Side-chain substitutions in a minibinder for a ferritin family protein

The target is a DNA-binding protein of the ferritin family that protects against oxidative damage. The site on it is formed by several helices and the loops beside them, including the acidic end of the chain.

The target sequence is: MDAKTQYQTELKRSEQEHHQPTAGAMIGHVTANLWLHQLKIEQVRLFAKGPVSLFMDQYGLRWQNQEESFFQQLNQALVSENELVPTTTEQLIEFSMLAEDGAKKYLDGSEQLFDLLHDFDTQLLFITRAIKLAQVADHYGEAELLIKLASWIKKQIALGQRFLGHELNEGLYNEEDDDE

The 93-residue minibinder starts as: RRRRAVGLSLREFLRRLFEIMEEFVRRFGAEGIAYHFRILRILFLVIERLYRRRDLSAAEFRRRVRREVDEKLSGYSEEIRRFIRDRMDRLLS

Predicted structure:
């Protein structure tokens, strides 16, 4: 079977799997989000002014490097489970669930950093769903990686919120999901 | 103490959007498959952005979600737009 035929078979399978969300399909959203978020972090690193510029000098590259590491590890985990991996920019854009906005580079630095923290919080939504699907499918290697990613993201949200003088859940998803 | 504008968490919104998109694909066949990721992304990004606005009342949230979704779906057929509008109205009620 030639490469073109194999890719067409992959595309048909991808369409079918998104009718019935699988662990692999949800992880595709997670990896696309990690990919896009690295670009959003880059914009903030380049354009944030004031104290946030120093925060991003210290932590911004670490965020990008860690997200790239999880992106690569999750892609390898998908391959290991014979699951589809989005590999073109068209696929990554289609699967991403984070918003891009070039005008945001002109916002106050604190607003730009907080947008990145919103993105981290949004990513947790997809990661949590992917963990459950991976566990149901007995894909424990995927689940372990996703759990480590979630833990790391929560630490970055806490770091950024503390820098901004915010309470941990201030303005984020968890504040609005308090069961109290 | 205000927890959410519309009685659903963002996690529950996402789950409901996946359900709407399953129904969309069943209703529209090949056209549904072709558009469902784009439409899912539109719906989620509109909801997520507006859900995070702490200054919006529930009524303002619903009105703006409806308006922005209608605007972003303007390039789709009236059948698709009506289907999505009907499901979004039930979700937001």
């Amino acid at each position: 079977m030639d490469a073109k035929t194999q890719y067409q078979t992959e595309l048909k399978r991808s369409e079918q799997e998104h009718h019935q969300p699988t662990a692999g399909a949800m992880i595709g959203h997670v990896t696309a989000n990690l990919w896009l978020h690295q670009l959003k972090i880059e914009q903030v690193r380049l354009f944030a002014k004031g104290p946030v510029s120093l925060f991003m000098d210290q932590y911004g590259l670490r965020w990008q490097n860690q997200e790239e590491s999880f992106f690569q590890q999750l892609n390898q985990a998908l391959v290991s489970e014979n699951e589809l991996v989005p590999t073109t920019t068209e696929q990554l854009i289609e699967f991403s669930m984070l918003a891009e906005d070039g005008a945001k580079k002109y916002l106050d630095g604190s607003e730009q950093l907080f947008d990145l923290l919103h993105d981290f919080d949004t990513q947790l939504l997809f990661i949590t769903r992917a963990i459950k699907l991976a566990q149901v499918a007995d894909h424990y290697g995927e689940a372990e990686l996703l759990i480590k990613l979630a833990s790391w993201i929560k630490k970055q949200i806490a770091l950024g919120q503390r820098f901004l003088g915010h309470e941990l859940n201030e303005g984020l998803y968890n504040e609005e999901d308090d069961d109290e | 103490r205000r927890r959410r504008a519309v009685g659903l968490s963002l996690r529950e919104f996402l789950r409901r959007l996946f359900e709407i998109m399953e129904e969309f694909v069943r209703r529209f066949g090949a056209e549904g498959i072709a558009y469902h990721f784009r439409i899912l992304r539109i719906l989620f990004l509109v909801i997520e952005r507006l859900y995070r606005r702490r200054d919006l009342s529930a009524a303002e949230f619903r009105r703006r979600v409806r308006r922005e979704v209608d605007e972003k779906l303007s390039g789709y057929s009236e059948e698709i737009r009506r289907f999505i509008r009907d499901r979004m109205d039930r979700l937001l009620s």

The binder's first helix lies against target Met26, Leu125, Phe126 and Arg129. Its second helix runs from target Glu15, past the stretch from Glu94 to Ala99, to His118 and Tyr173. All structures here, and all judgments of whether a mutation helps, harms or spares binding, come from computation rather than measurement. Each candidate carries one or more binder mutations and is compared with the parent sequence, the best design up to that point.

The first candidate carries R41D, and predicted affinity falls sharply. In the parent, Arg41 on the second helix rests against target Met97 and hydrogen-bonds to the backbone of target Ser96 and Leu98. With aspartate, the binder cannot be placed reliably. A short carboxylate probably can neither reach this loop nor donate hydrogen bonds to its carbonyls.

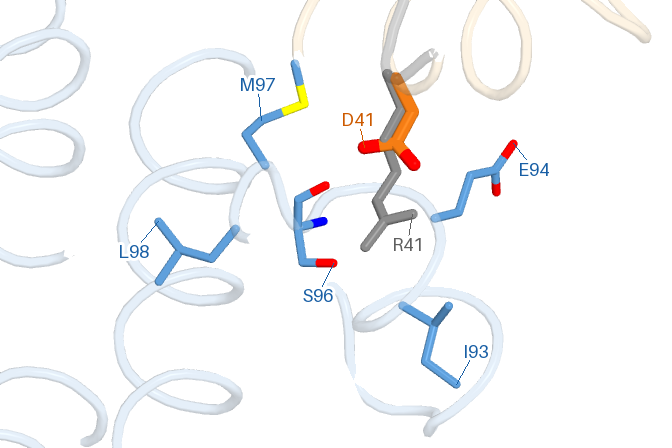
R41D is laid onto the parent's pose, with the old side chain gray, the new one orange, and target residues including Ser96, Met97 and Leu98 blue. These views use one predicted model apiece and draw its polar contacts as dashes; the text goes by what most predictions agree on, which may be fewer bonds.

With H36R, also on the second helix, the modelled interface improves. Binder His36 only grazes target His18, whereas the longer arginine reaches the backbone of target Ser14 and forms a hydrogen bond. Other contacts rearrange, with binder Glu48 moving its hydrogen bond from target Thr122 to Tyr173, so the added reach may be only part of the reason. This candidate becomes the parent sequence.

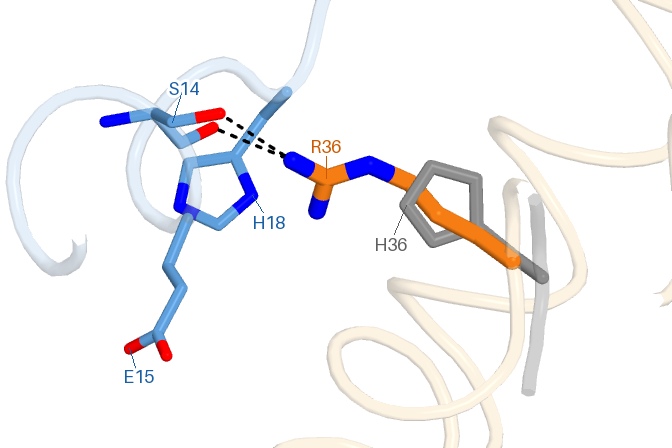
H36R is shown with target Ser14, Glu15 and His18.

L45N makes the modelled interface deteriorate severely. Binder Leu45 sits against target Met97, Leu98 and Ala99, but asparagine holds no lasting contact. The pose shifts, and binder Leu10 and Leu14 lose contacts too. This nonpolar stretch seems to offer little to a polar amide.

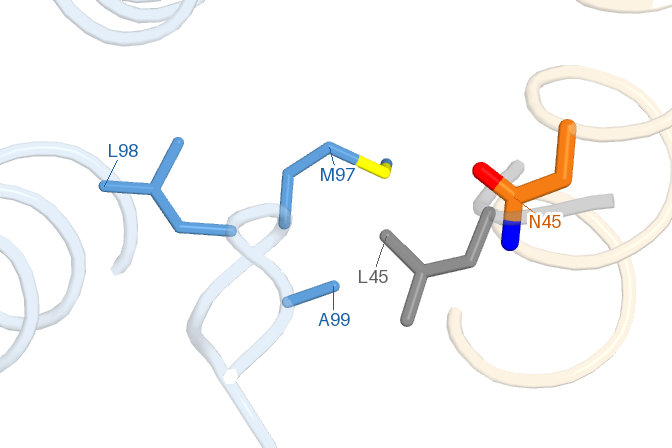
L45N is shown beside target Met97, Leu98 and Ala99.

Predicted affinity falls steeply with F44Y. Binder Phe44 fits among target Met97, Thr122, Leu125 and Phe126, and the tyrosine candidate has no dependable bound arrangement. The only addition is a hydroxyl, which may lack room or a hydrogen-bonding partner in this largely hydrophobic pocket.

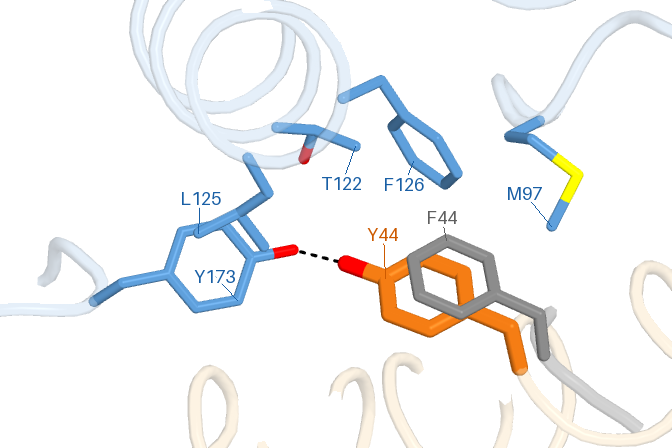
F44Y is shown among target Met97, Thr122, Leu125 and Phe126.

The pair R1E and S9H alters the binder's opening loop, and predicted affinity falls. Neither original residue has a stable partner on the target. Afterward, binder Glu1 brushes target Asp179 and Glu180, while binder His9 remains free. Repulsion from the acidic tail is plausible, but the two effects cannot be separated.

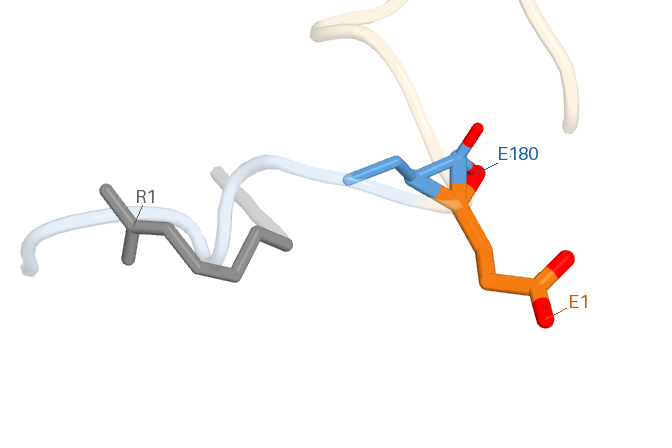
R1E is shown near target Glu180, with the parent laid onto the new pose.

Y51K leaves predicted affinity about the same. Binder Tyr51, late in the second helix, leans on target Tyr173, whereas lysine forms a salt bridge with target Glu176. One interaction appears to compensate for the other, and the parent sequence is retained.

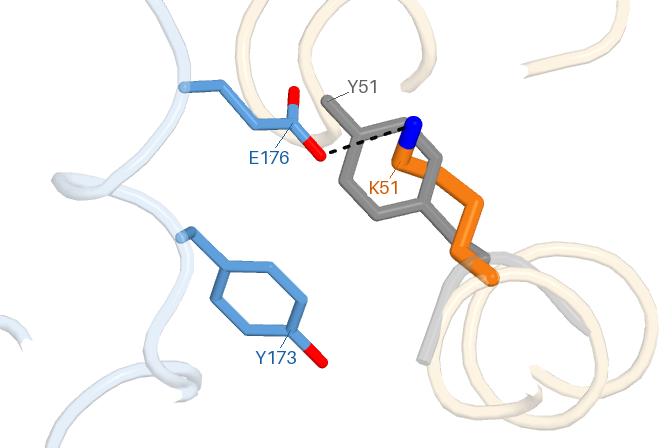
Y51K is shown with target Tyr173 and Glu176.

When F44W and L45N are combined, the modelled interface deteriorates greatly. Binder Trp44 keeps the target neighbors that phenylalanine had, but Asn45 only skims target Met97 and loses Leu98 and Ala99. Because L45N alone is already very damaging, this candidate says little about whether tryptophan suits the pocket.

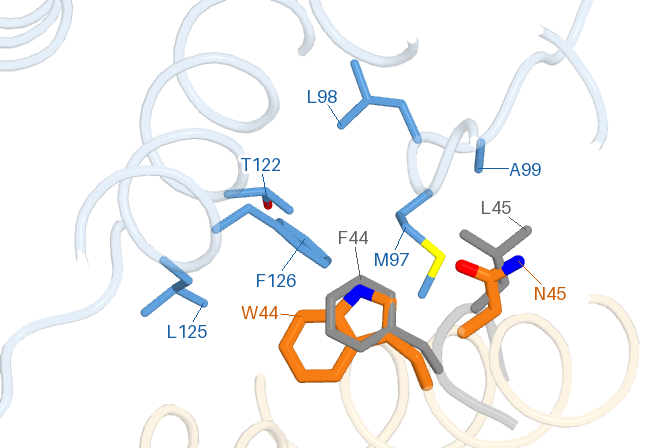
F44W and L45N are shown with target Met97, Leu98, Ala99, Thr122, Leu125 and Phe126.

On the first helix, L14E brings a large fall in predicted affinity. Binder Leu14 covers target Leu125 and Phe126, and with glutamate no convincing complex emerges. The likely cost is that of stripping water from a charge to set it against nonpolar side chains.

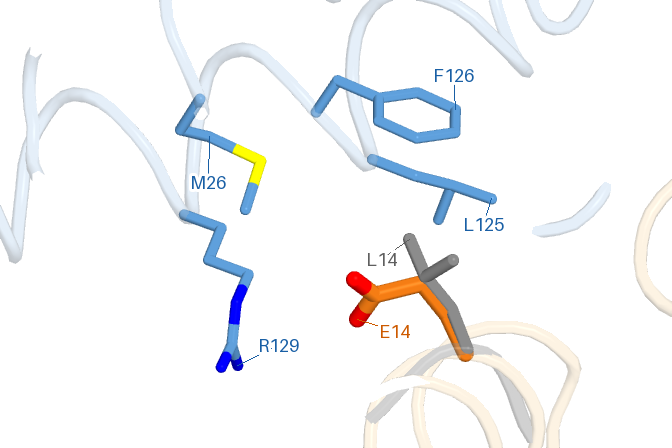
L14E is laid onto the parent's pose near target Met26, Leu125, Phe126 and Arg129.

The modelled interface deteriorates sharply with R41F. In this parent, binder Arg41 lies along target Met97 and hydrogen-bonds to the backbone of target Ile93 and Ser96. Phenylalanine leaves the binder's placement uncertain. Together with R41D, this suggests that the position needs arginine's reach and hydrogen-bond donors, for which bulk is no substitute.

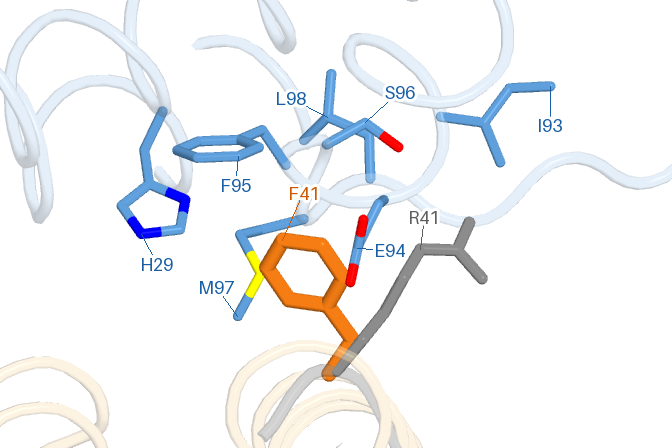
R41F is laid onto the parent's pose beside target His29 and Ile93 through Leu98.

With R2K, predicted affinity is essentially unchanged. Binder Arg2 makes only glancing contact with target Glu176, and lysine makes none that persists. The charge is conserved and there seems little to lose. The mutation is not carried forward.

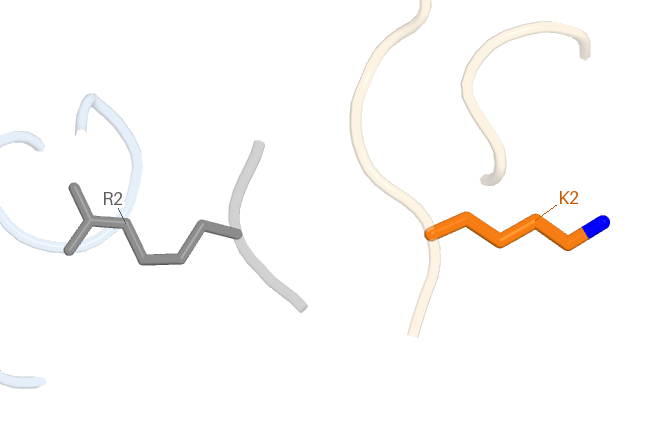
R2K is shown with the parent laid onto the new pose and no target residue close enough to draw.

Predicted affinity falls when R2H accompanies L14I. Histidine gives up the faint contact with target Glu176, and isoleucine keeps target Phe126 but loses Leu125. Isoleucine branches closer to the backbone than leucine and may cover the patch less well, although neither mutation is tested alone.

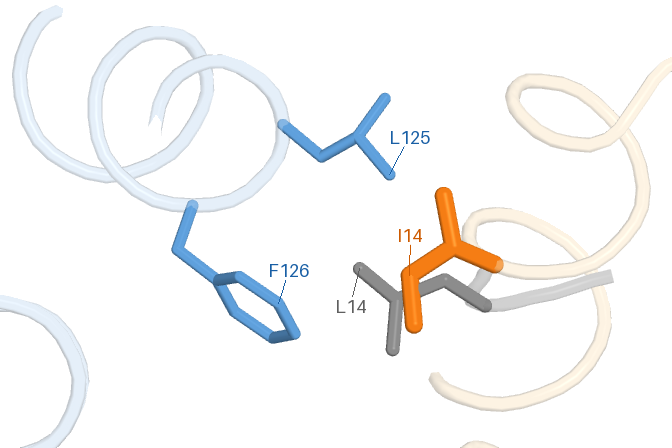
L14I is shown against target Leu125 and Phe126.

L8N, in the opening loop, causes the modelled interface to deteriorate severely. Neither leucine nor asparagine steadily touches the target. Elsewhere, binder Tyr51 leaves target Tyr173 and binder Arg52 loses a salt bridge to target Asp115, while other polar contacts form. The contacts do not readily explain so large an effect, though leucine may support the binder's own fold.

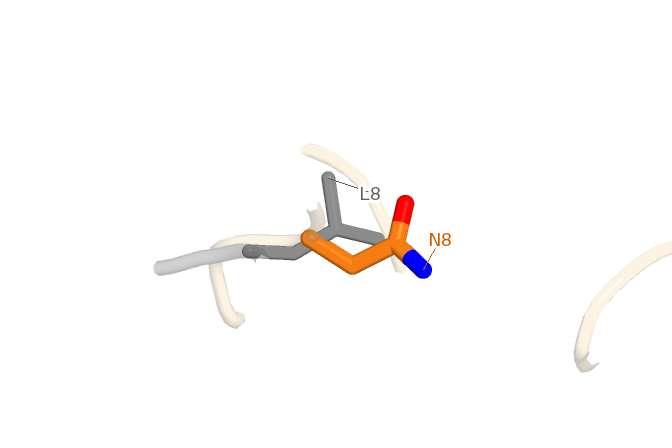
L8N is shown with no target residue near enough to draw.

R15D reverses a charge on the first helix, and predicted affinity rises. Binder Arg15 scarcely meets target Arg129, which is also positive, whereas aspartate forms a salt bridge with it. Replacing repulsion with attraction is the likely benefit. R15D joins H36R in the parent sequence.

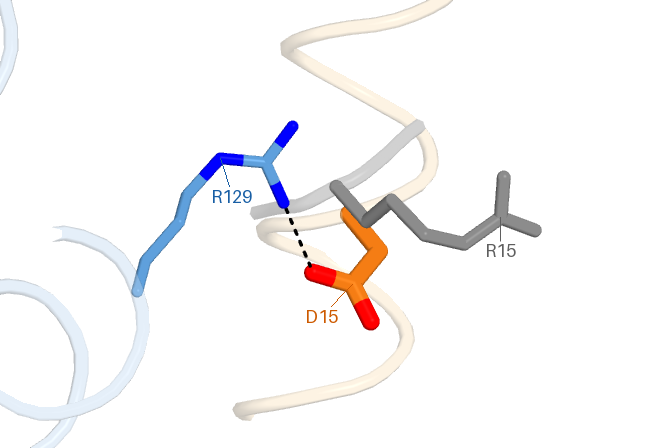
R15D is shown with target Arg129.

The candidate with F18Y and F37V holds predicted affinity roughly level. At binder position 18, tyrosine keeps target Met26 and Arg129 but exchanges Phe126 for Pro21. At position 37, the smaller valine keeps target Phe95, loses His29 and Glu94, and gains His18. Both mutations may be tolerated, or their effects may cancel, and neither is kept.

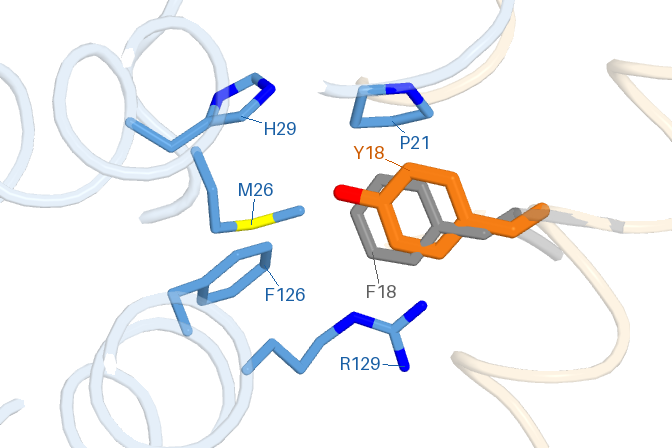
F18Y is shown among target Pro21, Met26, His29, Phe126 and Arg129.

Pairing F18Y with R36Y makes predicted affinity fall. Binder Tyr18 again lacks the contact with target Phe126. Binder Arg36, which in this parent hydrogen-bonds to the backbone of target His18, gives way to a ring resting on target His18 and His19. The previous candidate points toward that lost bond as the cause, but does not prove it.

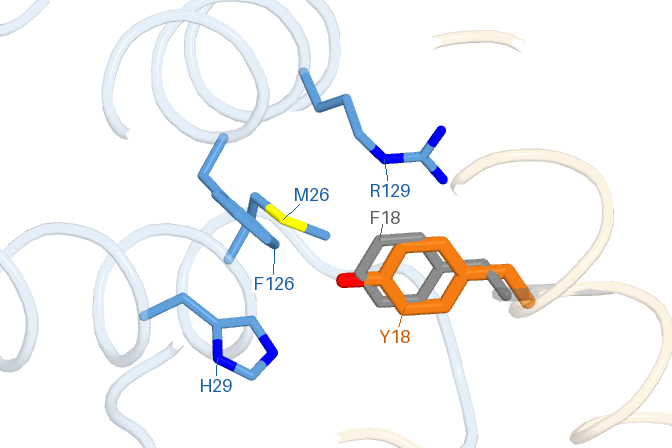
F18Y is shown with target Met26, His29, Phe126 and Arg129.

R2N with Y51L leaves the modelled interface about as good as before. Binder Leu51 lacks tyrosine's contact with target Tyr173, and binder Asn2 touches the target's tail only lightly. New contacts, including a backbone hydrogen bond between binder Arg3 and target Tyr173, may offset the loss. The parent sequence stands.

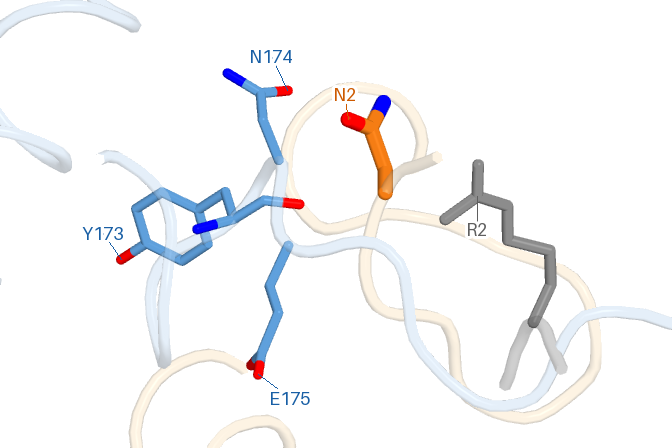
R2N is shown near target Tyr173, Asn174 and Glu175, with the parent laid onto the new pose.

With L14D, predicted affinity falls steeply. The parent's leucine lies on target Leu125 and Phe126, while the aspartate candidate settles into no trustworthy pose. As with glutamate, a carboxylate appears incompatible with this hydrophobic patch, even though one is favored at the neighboring binder position.

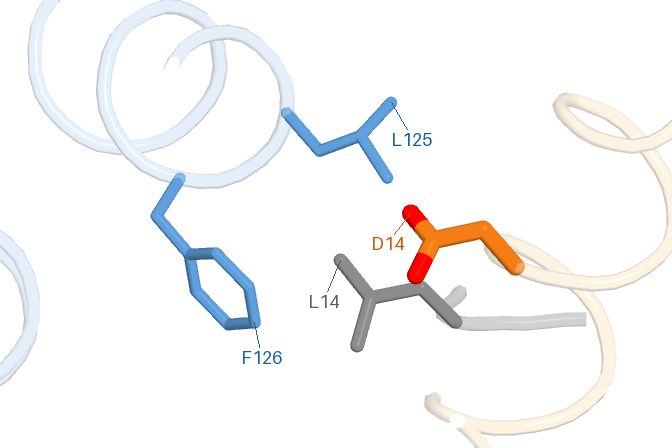
L14D is shown beside target Leu125 and Phe126.

I33A and F37Y together change the second helix, and the modelled interface improves. Binder Ala33 still meets target Glu15, and binder Tyr37 still lies against target His29, Glu94 and Phe95, so the contacts do not explain the gain. Less hydrophobic side chains may suit these partly polar surroundings, but neither mutation can be credited alone. Both are carried forward.

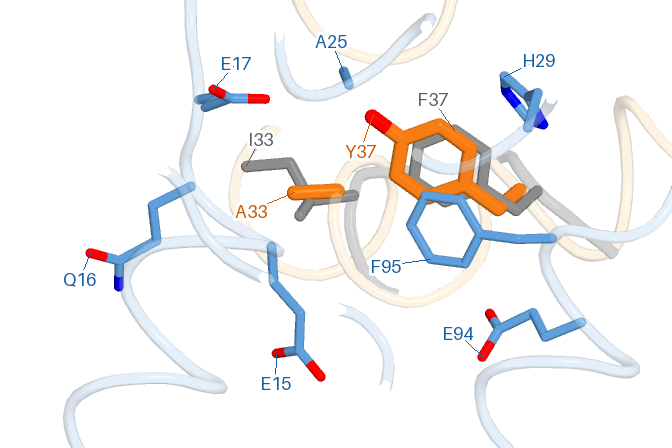
I33A and F37Y are shown with target residues including Glu15, His29, Glu94 and Phe95.

The best design in the series carries R15D, I33A, H36R and F37Y. Its interface is modelled with confidence, and its predicted affinity is far above that of the start.

Its sequence is: RRRRAVGLSLREFLDRLFEIMEEFVRRFGAEGAAYRYRILRILFLVIERLYRRRDLSAAEFRRRVRREVDEKLSGYSEEIRRFIRDRMDRLLS

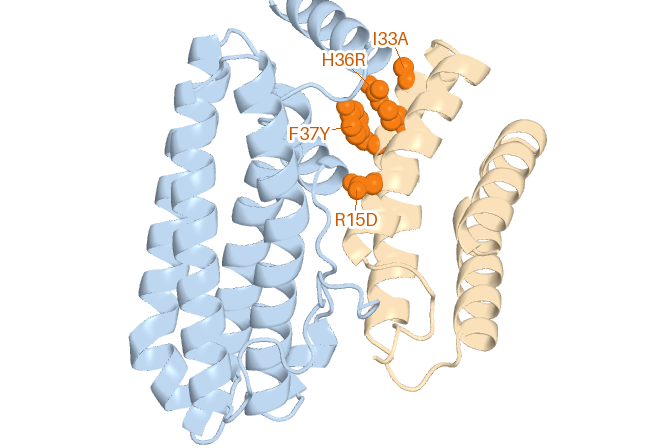
The final complex is shown with the target pale blue, the binder pale orange, and the side chains that differ from the start as orange spheres.

For this target, the predictions favor a binder with a closely fitted hydrophobic center: Leu14 on target Leu125 and Phe126, Phe44 in the pocket those residues form with Met97 and Thr122, and Leu45 on target Met97 to Ala99. Beside that center, they favor binder Arg41 for its hydrogen bonds to the target backbone. Toward the edges, they prefer binder Asp15 opposite target Arg129, a long, polar Arg36 within reach of target Ser14 to His18, and binder Ala33 and Tyr37 as a pair. Binder positions 2 and 51 appear more permissive. The changes to avoid are an acid at binder position 14, an added hydroxyl at 44, a polar amide at 45, and the replacement of Arg41. Binder Leu8 is also best kept, even though it has no steady contact with the target.